# Designing an antibody against the thioesterase YigI

How does an antibody grip a surface where acids, bases and polar loops lie beside small hydrophobic patches? Burying a polar group costs it contact with water, so a binder must supply partners while also fitting the shape. That is the problem at this site on YigI, a medium/long-chain acyl-CoA thioesterase from Rhodospirillaceae.

Target sequence: MTEPLNKDQVQTLLDDSPYIGFMNLEVVSMDLDKDEIVIKMPMRPEFERRVGTGQYHGGAIAALIDIAGDYALVMKVGGGVPTINFRVDFLRPGTNTSLTATATTRRLGRSVAVVDIDVHDDQGKLCAVGRGTYSPNVG

Starting antibody Fv: VH: EVQLVESGGGLVQPGGSLRLSCAASGFTFSRSAMTWVRQAPGKGLEWVSYIALLRDDAYYADSVKGRFTISRDNSKNTLYLQMNSLRAEDTAVYYCARNRIDGSEDGREVWGQGTLVTVSS VL: DIQMTQSPSSLSASVGDRVTITCQASQDIGDDLNWYQQKPGKAPKLLIYDADSLETGVPSRFSGSGSGTDFTFTISSLQPEDIATYYCQQDYGNTFTFGQGTKVEIK

Here is the predicted structure of the unmutated complex.
């Protein structure tokens, strides 16, 4: 029996994960009817590409994309959803900014789901795009 | 249609306060970064402040930091600029603008028509 | 604080002339430079974003180039409706700064 999660439940899952909790992610909004989740990642020193640049390491952006895509499904299915693969196109360095991922599910099938993710900076500039493929069959 | 309408300008004495409003329509207000820009009579454009999309993270020009506060009320689709400790050099037409949104079909930058603030004894 | 130095401060040209305005940033800002047009009594209008990308609805006679610290704005064939003041503006990181502006007039 699948139960969708509310925003507080998703936030707790993010906060309680060892790796994800380190990222200090915030669920900004969830819309179960539009299959959309919005997650904000505040800047922190450990995300910096090189000391003094104020620019995000690509790994931090990639992790945000994977997590946002995954939790766009977790919020709907109420349980863990493993990643099959994902792709990231890096378009612009994020500089002295938080990053906001908007993840929208393109298809939620029984065995395979596809989610599109856009990452914007605080000004609305597009820093990265991604697409994730996930396994929603949690067993 | 995207529209921005500023209000709240007027004459104020030095050291006074004034709150500007920018009423927004035609777009998802919370999903846009919003900006205040001012222009003193006969002078160039000067950035004042912007507020981030989706959250209230706010950034300010050095000339207004500590005196001005940008905020928004998403339930009223309204952007605000609270201006305290006003000085003669704050005299300007104040514009609000919606920042450009990359990857959106209707994401082009949009400006209001401006509201005049005069700081004079 | 990033300083934007714009040249020239004004210019006069004939209809059909090629017009060039330059903008120099005090530090490397990548492609984070915009160009605005402001006609008398009107709000500014974005023409070029990300140094060289033309905004929707802007005529193709307008163009931008450059990256890093040195940027150029060009009107390939000046038209009477292009009388305006033009501004460069950086949006690198979390601050903005405008250049001083360039007033363009018809001879």

Every structure and binding outcome here comes from computation, not experiment. Antibody residues carry H: or L: for the heavy or light chain, target residues have no prefix, and numbering is sequential along each chain. Each candidate is built on and compared with the current lead, initially the starting design.

## The heavy-chain loops around H120 to G124

H:I101 only grazes G124, and H:E105 has no lasting target contact. What do H:I101F and H:E105P do in CDR-H3?

Result: Predicted binding is stronger, and both edits enter the current lead. H:F101 rests against H120 and G124, while H:P105 has no steady partner. The phenyl ring may fit this surface better, and proline may restrain the loop, but their effects cannot be separated.

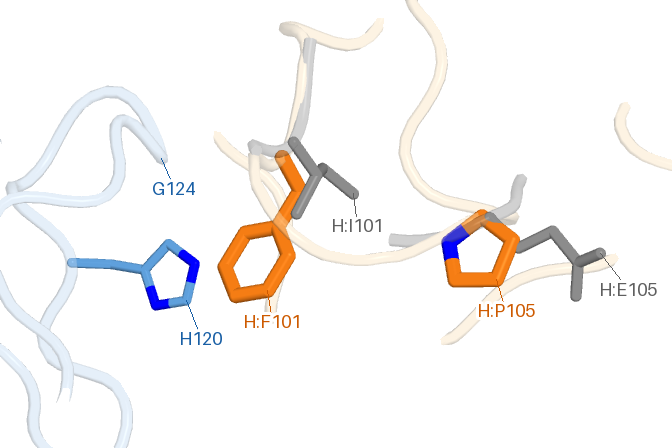
H:I101F and H:E105P near H120 and G124, with old side chains gray, new ones orange and target residues blue. Only one of the repeated predictions is pictured each time, with dashes for its possible hydrogen bonds; the text follows the consensus of the predictions, so the two can differ.

H:R55 forms a salt bridge with E26, touches K40 and lies near the like charge of K7. H:R100 brushes Q123 and G124. What follows from H:R55Y with H:R100N?

Result: The candidate is predicted to bind far more weakly, and it cannot be reliably placed on the target. Losing the E26 salt bridge is a plausible cause, though either edit could be responsible.

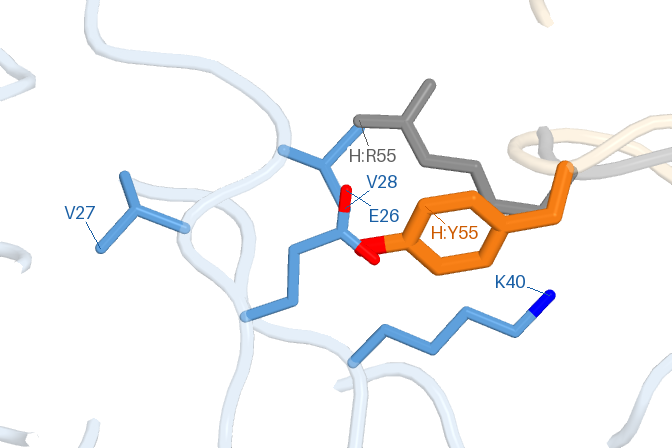
H:R55Y overlaid on the current lead's pose, beside E26, V27, V28 and K40.

H:L53 lies against D122, their backbones hydrogen-bonded, while H:N99 just reaches Q123. How do H:L53Q and H:N99D fare?

Result: Predicted binding is much weaker, with no dependable arrangement to inspect. Glutamine may pack less well than leucine, or the new acid may be costly near D122.

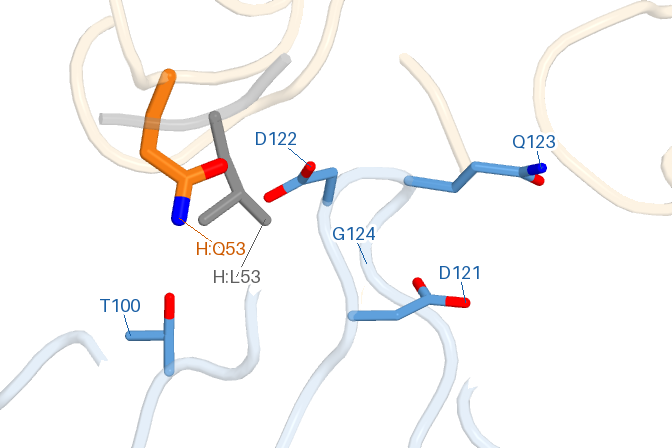
H:L53Q overlaid on the current lead's pose, with T100 and D121 through G124.

## Both chains along the loop carrying Q123 and K125

L:D32 makes salt bridges with R92 and K125, and the backbone of L:G93 hydrogen-bonds to Q123. What happens with L:D32F and L:G93S?

Result: This pair is predicted to bind more weakly. L:S93 keeps the backbone bond, while L:F32 leans on R92 without the salt bridges. Packing probably makes a poor substitute for charge pairing here, although serine's effect is not isolated.

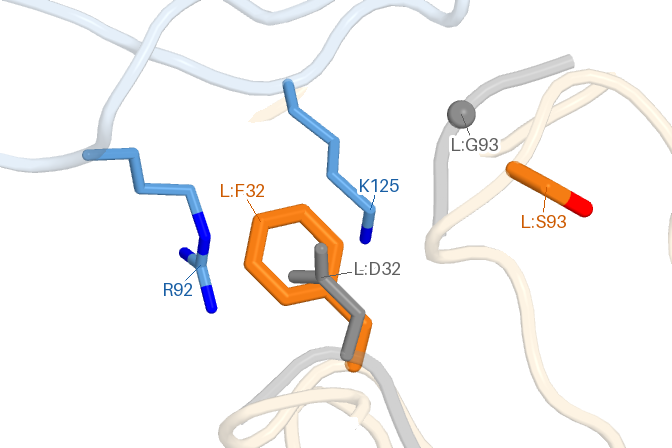
L:D32F and L:G93S, shown with R92 and K125.

H:F101 sits against H120 and G124. What does H:F101W do alone?

Result: Predicted binding becomes far weaker. Tryptophan retains the packing and adds a hydrogen bond to H120, so the contacts do not explain the loss. The larger ring may be hard for the loop to accommodate.

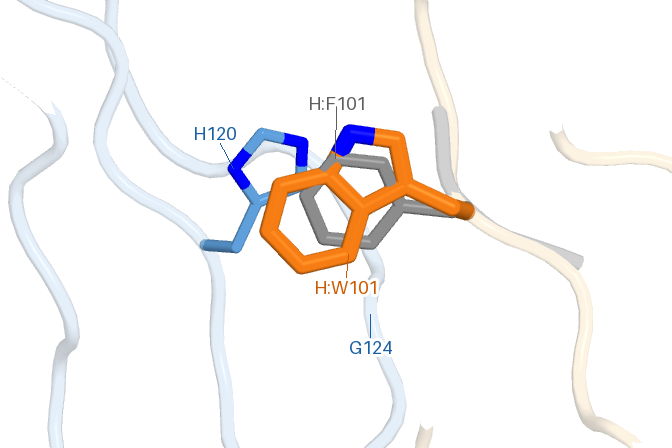
H:F101W beside H120 and G124.

Consider H:F101 on H120 and G124 again, along with L:N94, which hydrogen-bonds to the backbone of N96. Where do H:F101S and L:N94L take us?

Result: Much weaker binding is predicted, and no trustworthy complex emerges. Serine lacks the ring's packing surface and leucine's side chain cannot hydrogen-bond, so either loss may matter.

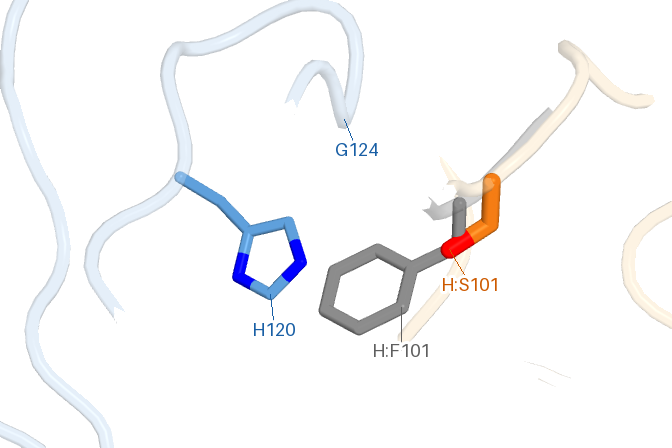
H:F101S with H120 and G124.

In CDR-H1, the methyl group of H:A33 meets Q123. How does H:A33N compare?

Result: It is predicted to bind far more weakly, leaving its placement uncertain. This lone edit suggests that the space beside Q123 is ill suited to a larger, polar side chain.

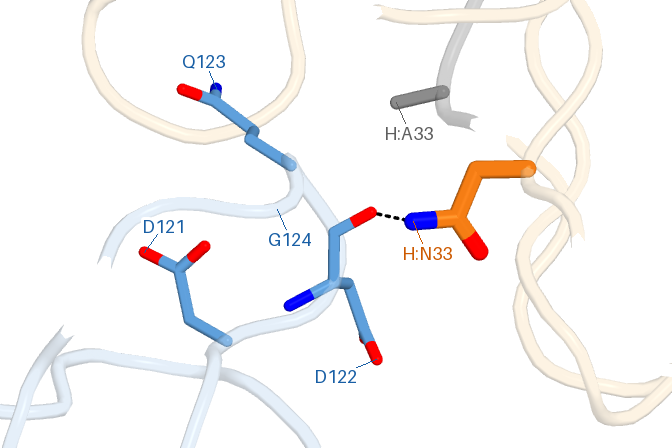
H:A33N beside D121, D122, Q123 and G124.

H:D102 hydrogen-bonds with H120 and the backbones of G124 and L126, and it nestles against K125 and L126. H:N99 skims Q123. What comes of H:N99D with H:D102E?

Result: Predicted binding is much weaker, and the model settles on no reliable pose. A longer acid could disturb the hydrogen-bond geometry, but H:N99D also appears in an earlier large loss and remains a suspect.

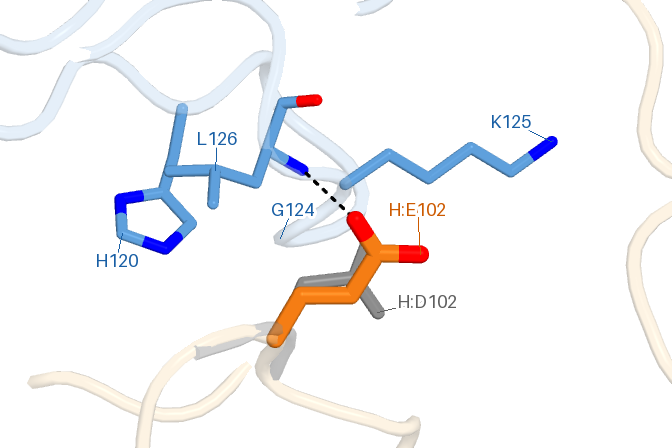
H:D102E with H120, G124, K125 and L126.

## The target's strands

H:L54 contacts V28 and T100, while H:G103 has no consistent partner. What is the effect of H:L54F and H:G103R?

Result: The candidate is predicted to bind more tightly and becomes the current lead. H:F54 covers V38 as well as V28 and T100. H:R103 forms a salt bridge with D118 and lies along L126 and V129. Nearby, H:D57 pairs with K40 and H:Y59 hydrogen-bonds to D122. Wider hydrophobic coverage and the new charge pairing may both contribute.

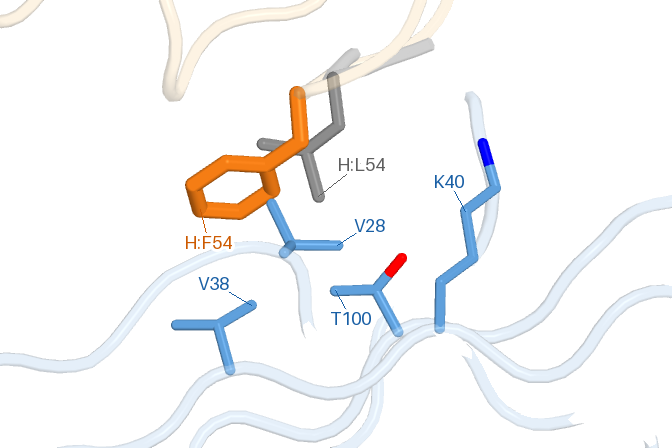
H:L54F among V28, V38, K40 and T100.

Next door, H:L53 holds D122 through packing and a backbone hydrogen bond. What does H:L53F bring?

Result: Predicted binding is weaker. The ring keeps those contacts and adds T100, H120 and G124, but H:N99 loses a hydrogen bond to the Q123 backbone and L:D31 loses a salt bridge with R92. Extra bulk may shift the fit elsewhere.

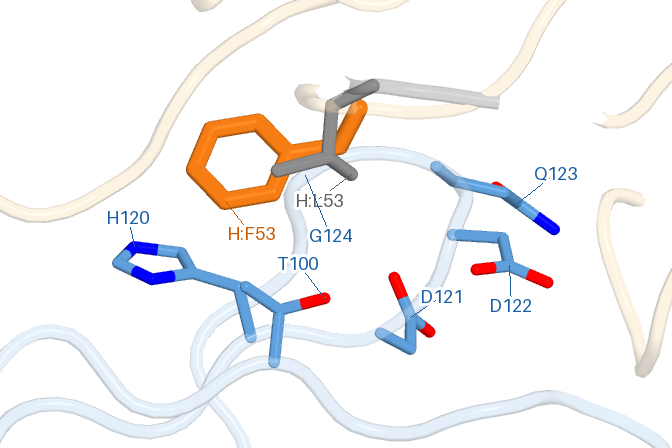
H:L53F with T100 and H120 through G124.

## The light-chain side and its heavy-chain neighbours

L:F96 in CDR-L3 presses against Q123. How does L:F96R change things?

Result: Tighter binding is predicted, so the edit joins the current lead. L:R96 hydrogen-bonds to Q123, and L:D50 gains a salt bridge with K125, although L:D91 loses its backbone bond to that lysine. The gain could reflect removing a rigid ring from polar surroundings and need not come from the new bonds.

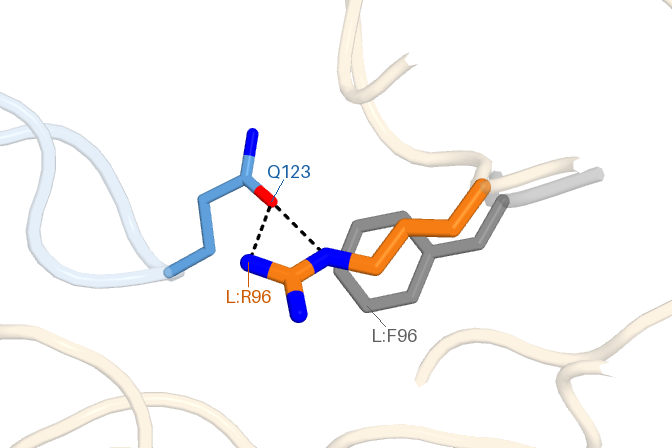
L:F96R beside Q123.

L:D31 forms a salt bridge with R92. What happens with L:D31A?

Result: Predicted binding is essentially unchanged, and the current lead stays. Alanine makes no persistent contact. The bridge seems dispensable, perhaps because L:D32 and L:D50 also offer R92 negative charge.

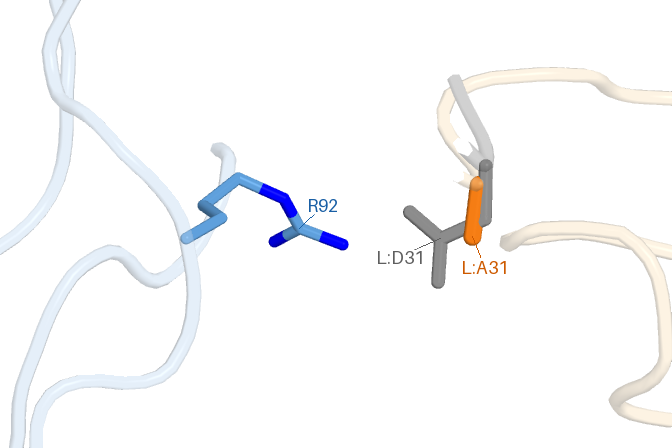
L:D31A beside R92.

With L:D31 paired to R92 and L:N94 bonded to the N96 backbone, what do L:D31R and L:N94K do?

Result: The candidate is predicted to bind more weakly. L:R31 finds no steady partner, and L:K94 touches N96 without the hydrogen bond. That missing bond, or added positive charge near a basic patch, may account for the decline.

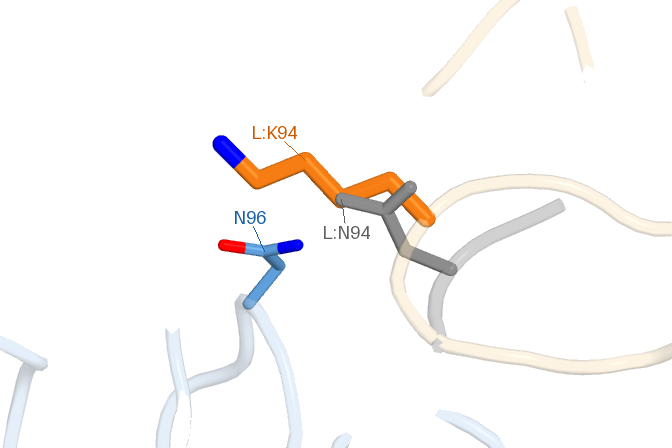
L:N94K beside N96.

H:D102 engages H120 and G124 through L126, while L:Y92 hydrogen-bonds to Q55 and rests on T95. How do H:D102G and L:Y92P fare?

Result: Predicted binding weakens. H:G102 retains only the backbone bond with G124, L:P92 merely grazes K125, and H:R103 loses its salt bridge with D118. The aspartate may help position its neighbour, though losing the tyrosine's contacts could also matter.

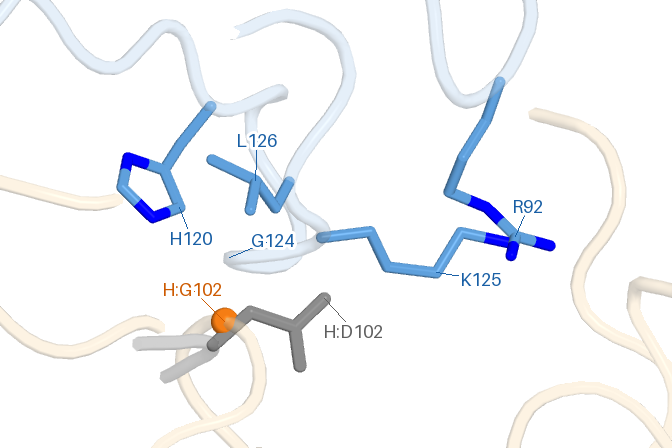
H:D102G with R92, H120, G124, K125 and L126.

L:R96 donates a hydrogen bond to Q123. What does L:R96L do?

Result: Predicted binding stays about level, and the current lead keeps arginine. Leucine scarcely reaches Q123, so the hydrogen bond appears unnecessary. The earlier gain here may come mainly from removing phenylalanine.

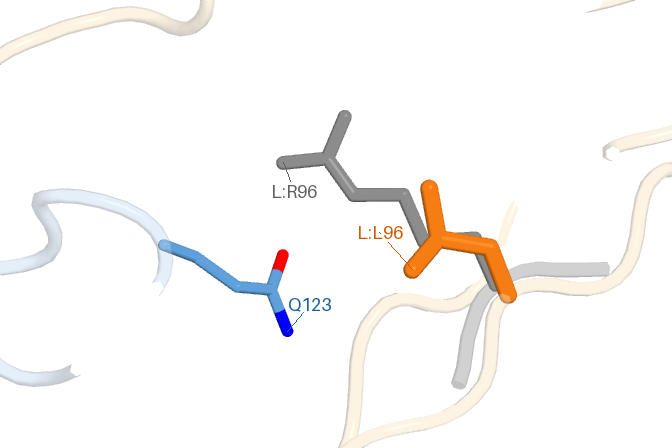
L:R96L beside Q123.

H:F54 spans V28, V38 and T100. L:D91 forms a salt bridge with K125 and bonds to Q123 through its own backbone. What follows from H:F54L and L:D91E?

Result: Weaker binding is predicted. H:L54 no longer reaches V38, while L:E91 preserves the aspartate's contacts. Reduced hydrophobic coverage is a likely explanation, but a cost from the longer acid cannot be excluded.

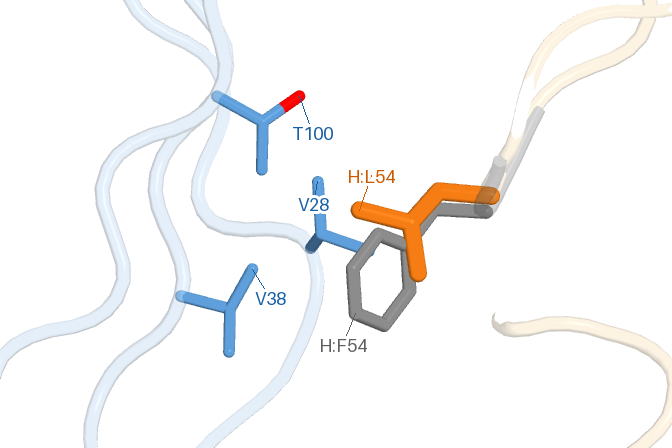
H:F54L with V28, V38 and T100.

## The whole interface

The best design carries H:L54F, H:I101F, H:G103R, H:E105P and L:F96R, and it is predicted to bind far more tightly than the starting antibody.

Final sequence: VH: EVQLVESGGGLVQPGGSLRLSCAASGFTFSRSAMTWVRQAPGKGLEWVSYIALFRDDAYYADSVKGRFTISRDNSKNTLYLQMNSLRAEDTAVYYCARNRFDRSPDGREVWGQGTLVTVSS VL: DIQMTQSPSSLSASVGDRVTITCQASQDIGDDLNWYQQKPGKAPKLLIYDADSLETGVPSRFSGSGSGTDFTFTISSLQPEDIATYYCQQDYGNTRTFGQGTKVEIK

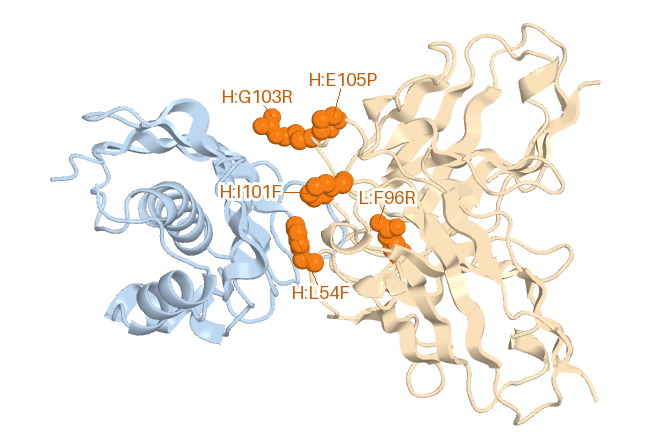
The final complex, with the target pale blue, the antibody pale orange and side chains that differ from the start as orange spheres.

What does this target want from a binder? The predictions favor a close fit around H120 to L126: small alanine at H:33, leucine at H:53, phenylalanine at H:101 and a short, hydrogen-bonding acid at H:102. On the strands, they favor an aromatic ring at H:54 over V28, V38 and T100, together with arginine at H:103 opposite D118. They also favor keeping H:R55 against E26, the acids L:D32 and L:D91 at the basic patch of R92 and K125, and the polar contacts of L:Y92 and L:N94. Many of these preferences rest on paired edits and remain tentative.

L:31 tolerates alanine, and L:96 accepts arginine or leucine in preference to phenylalanine. The clearest things to avoid, each isolated by a single edit, are asparagine at H:33, phenylalanine at H:53 and tryptophan at H:101. Around this target loop, an oversized side chain can weaken predicted binding even while adding contacts.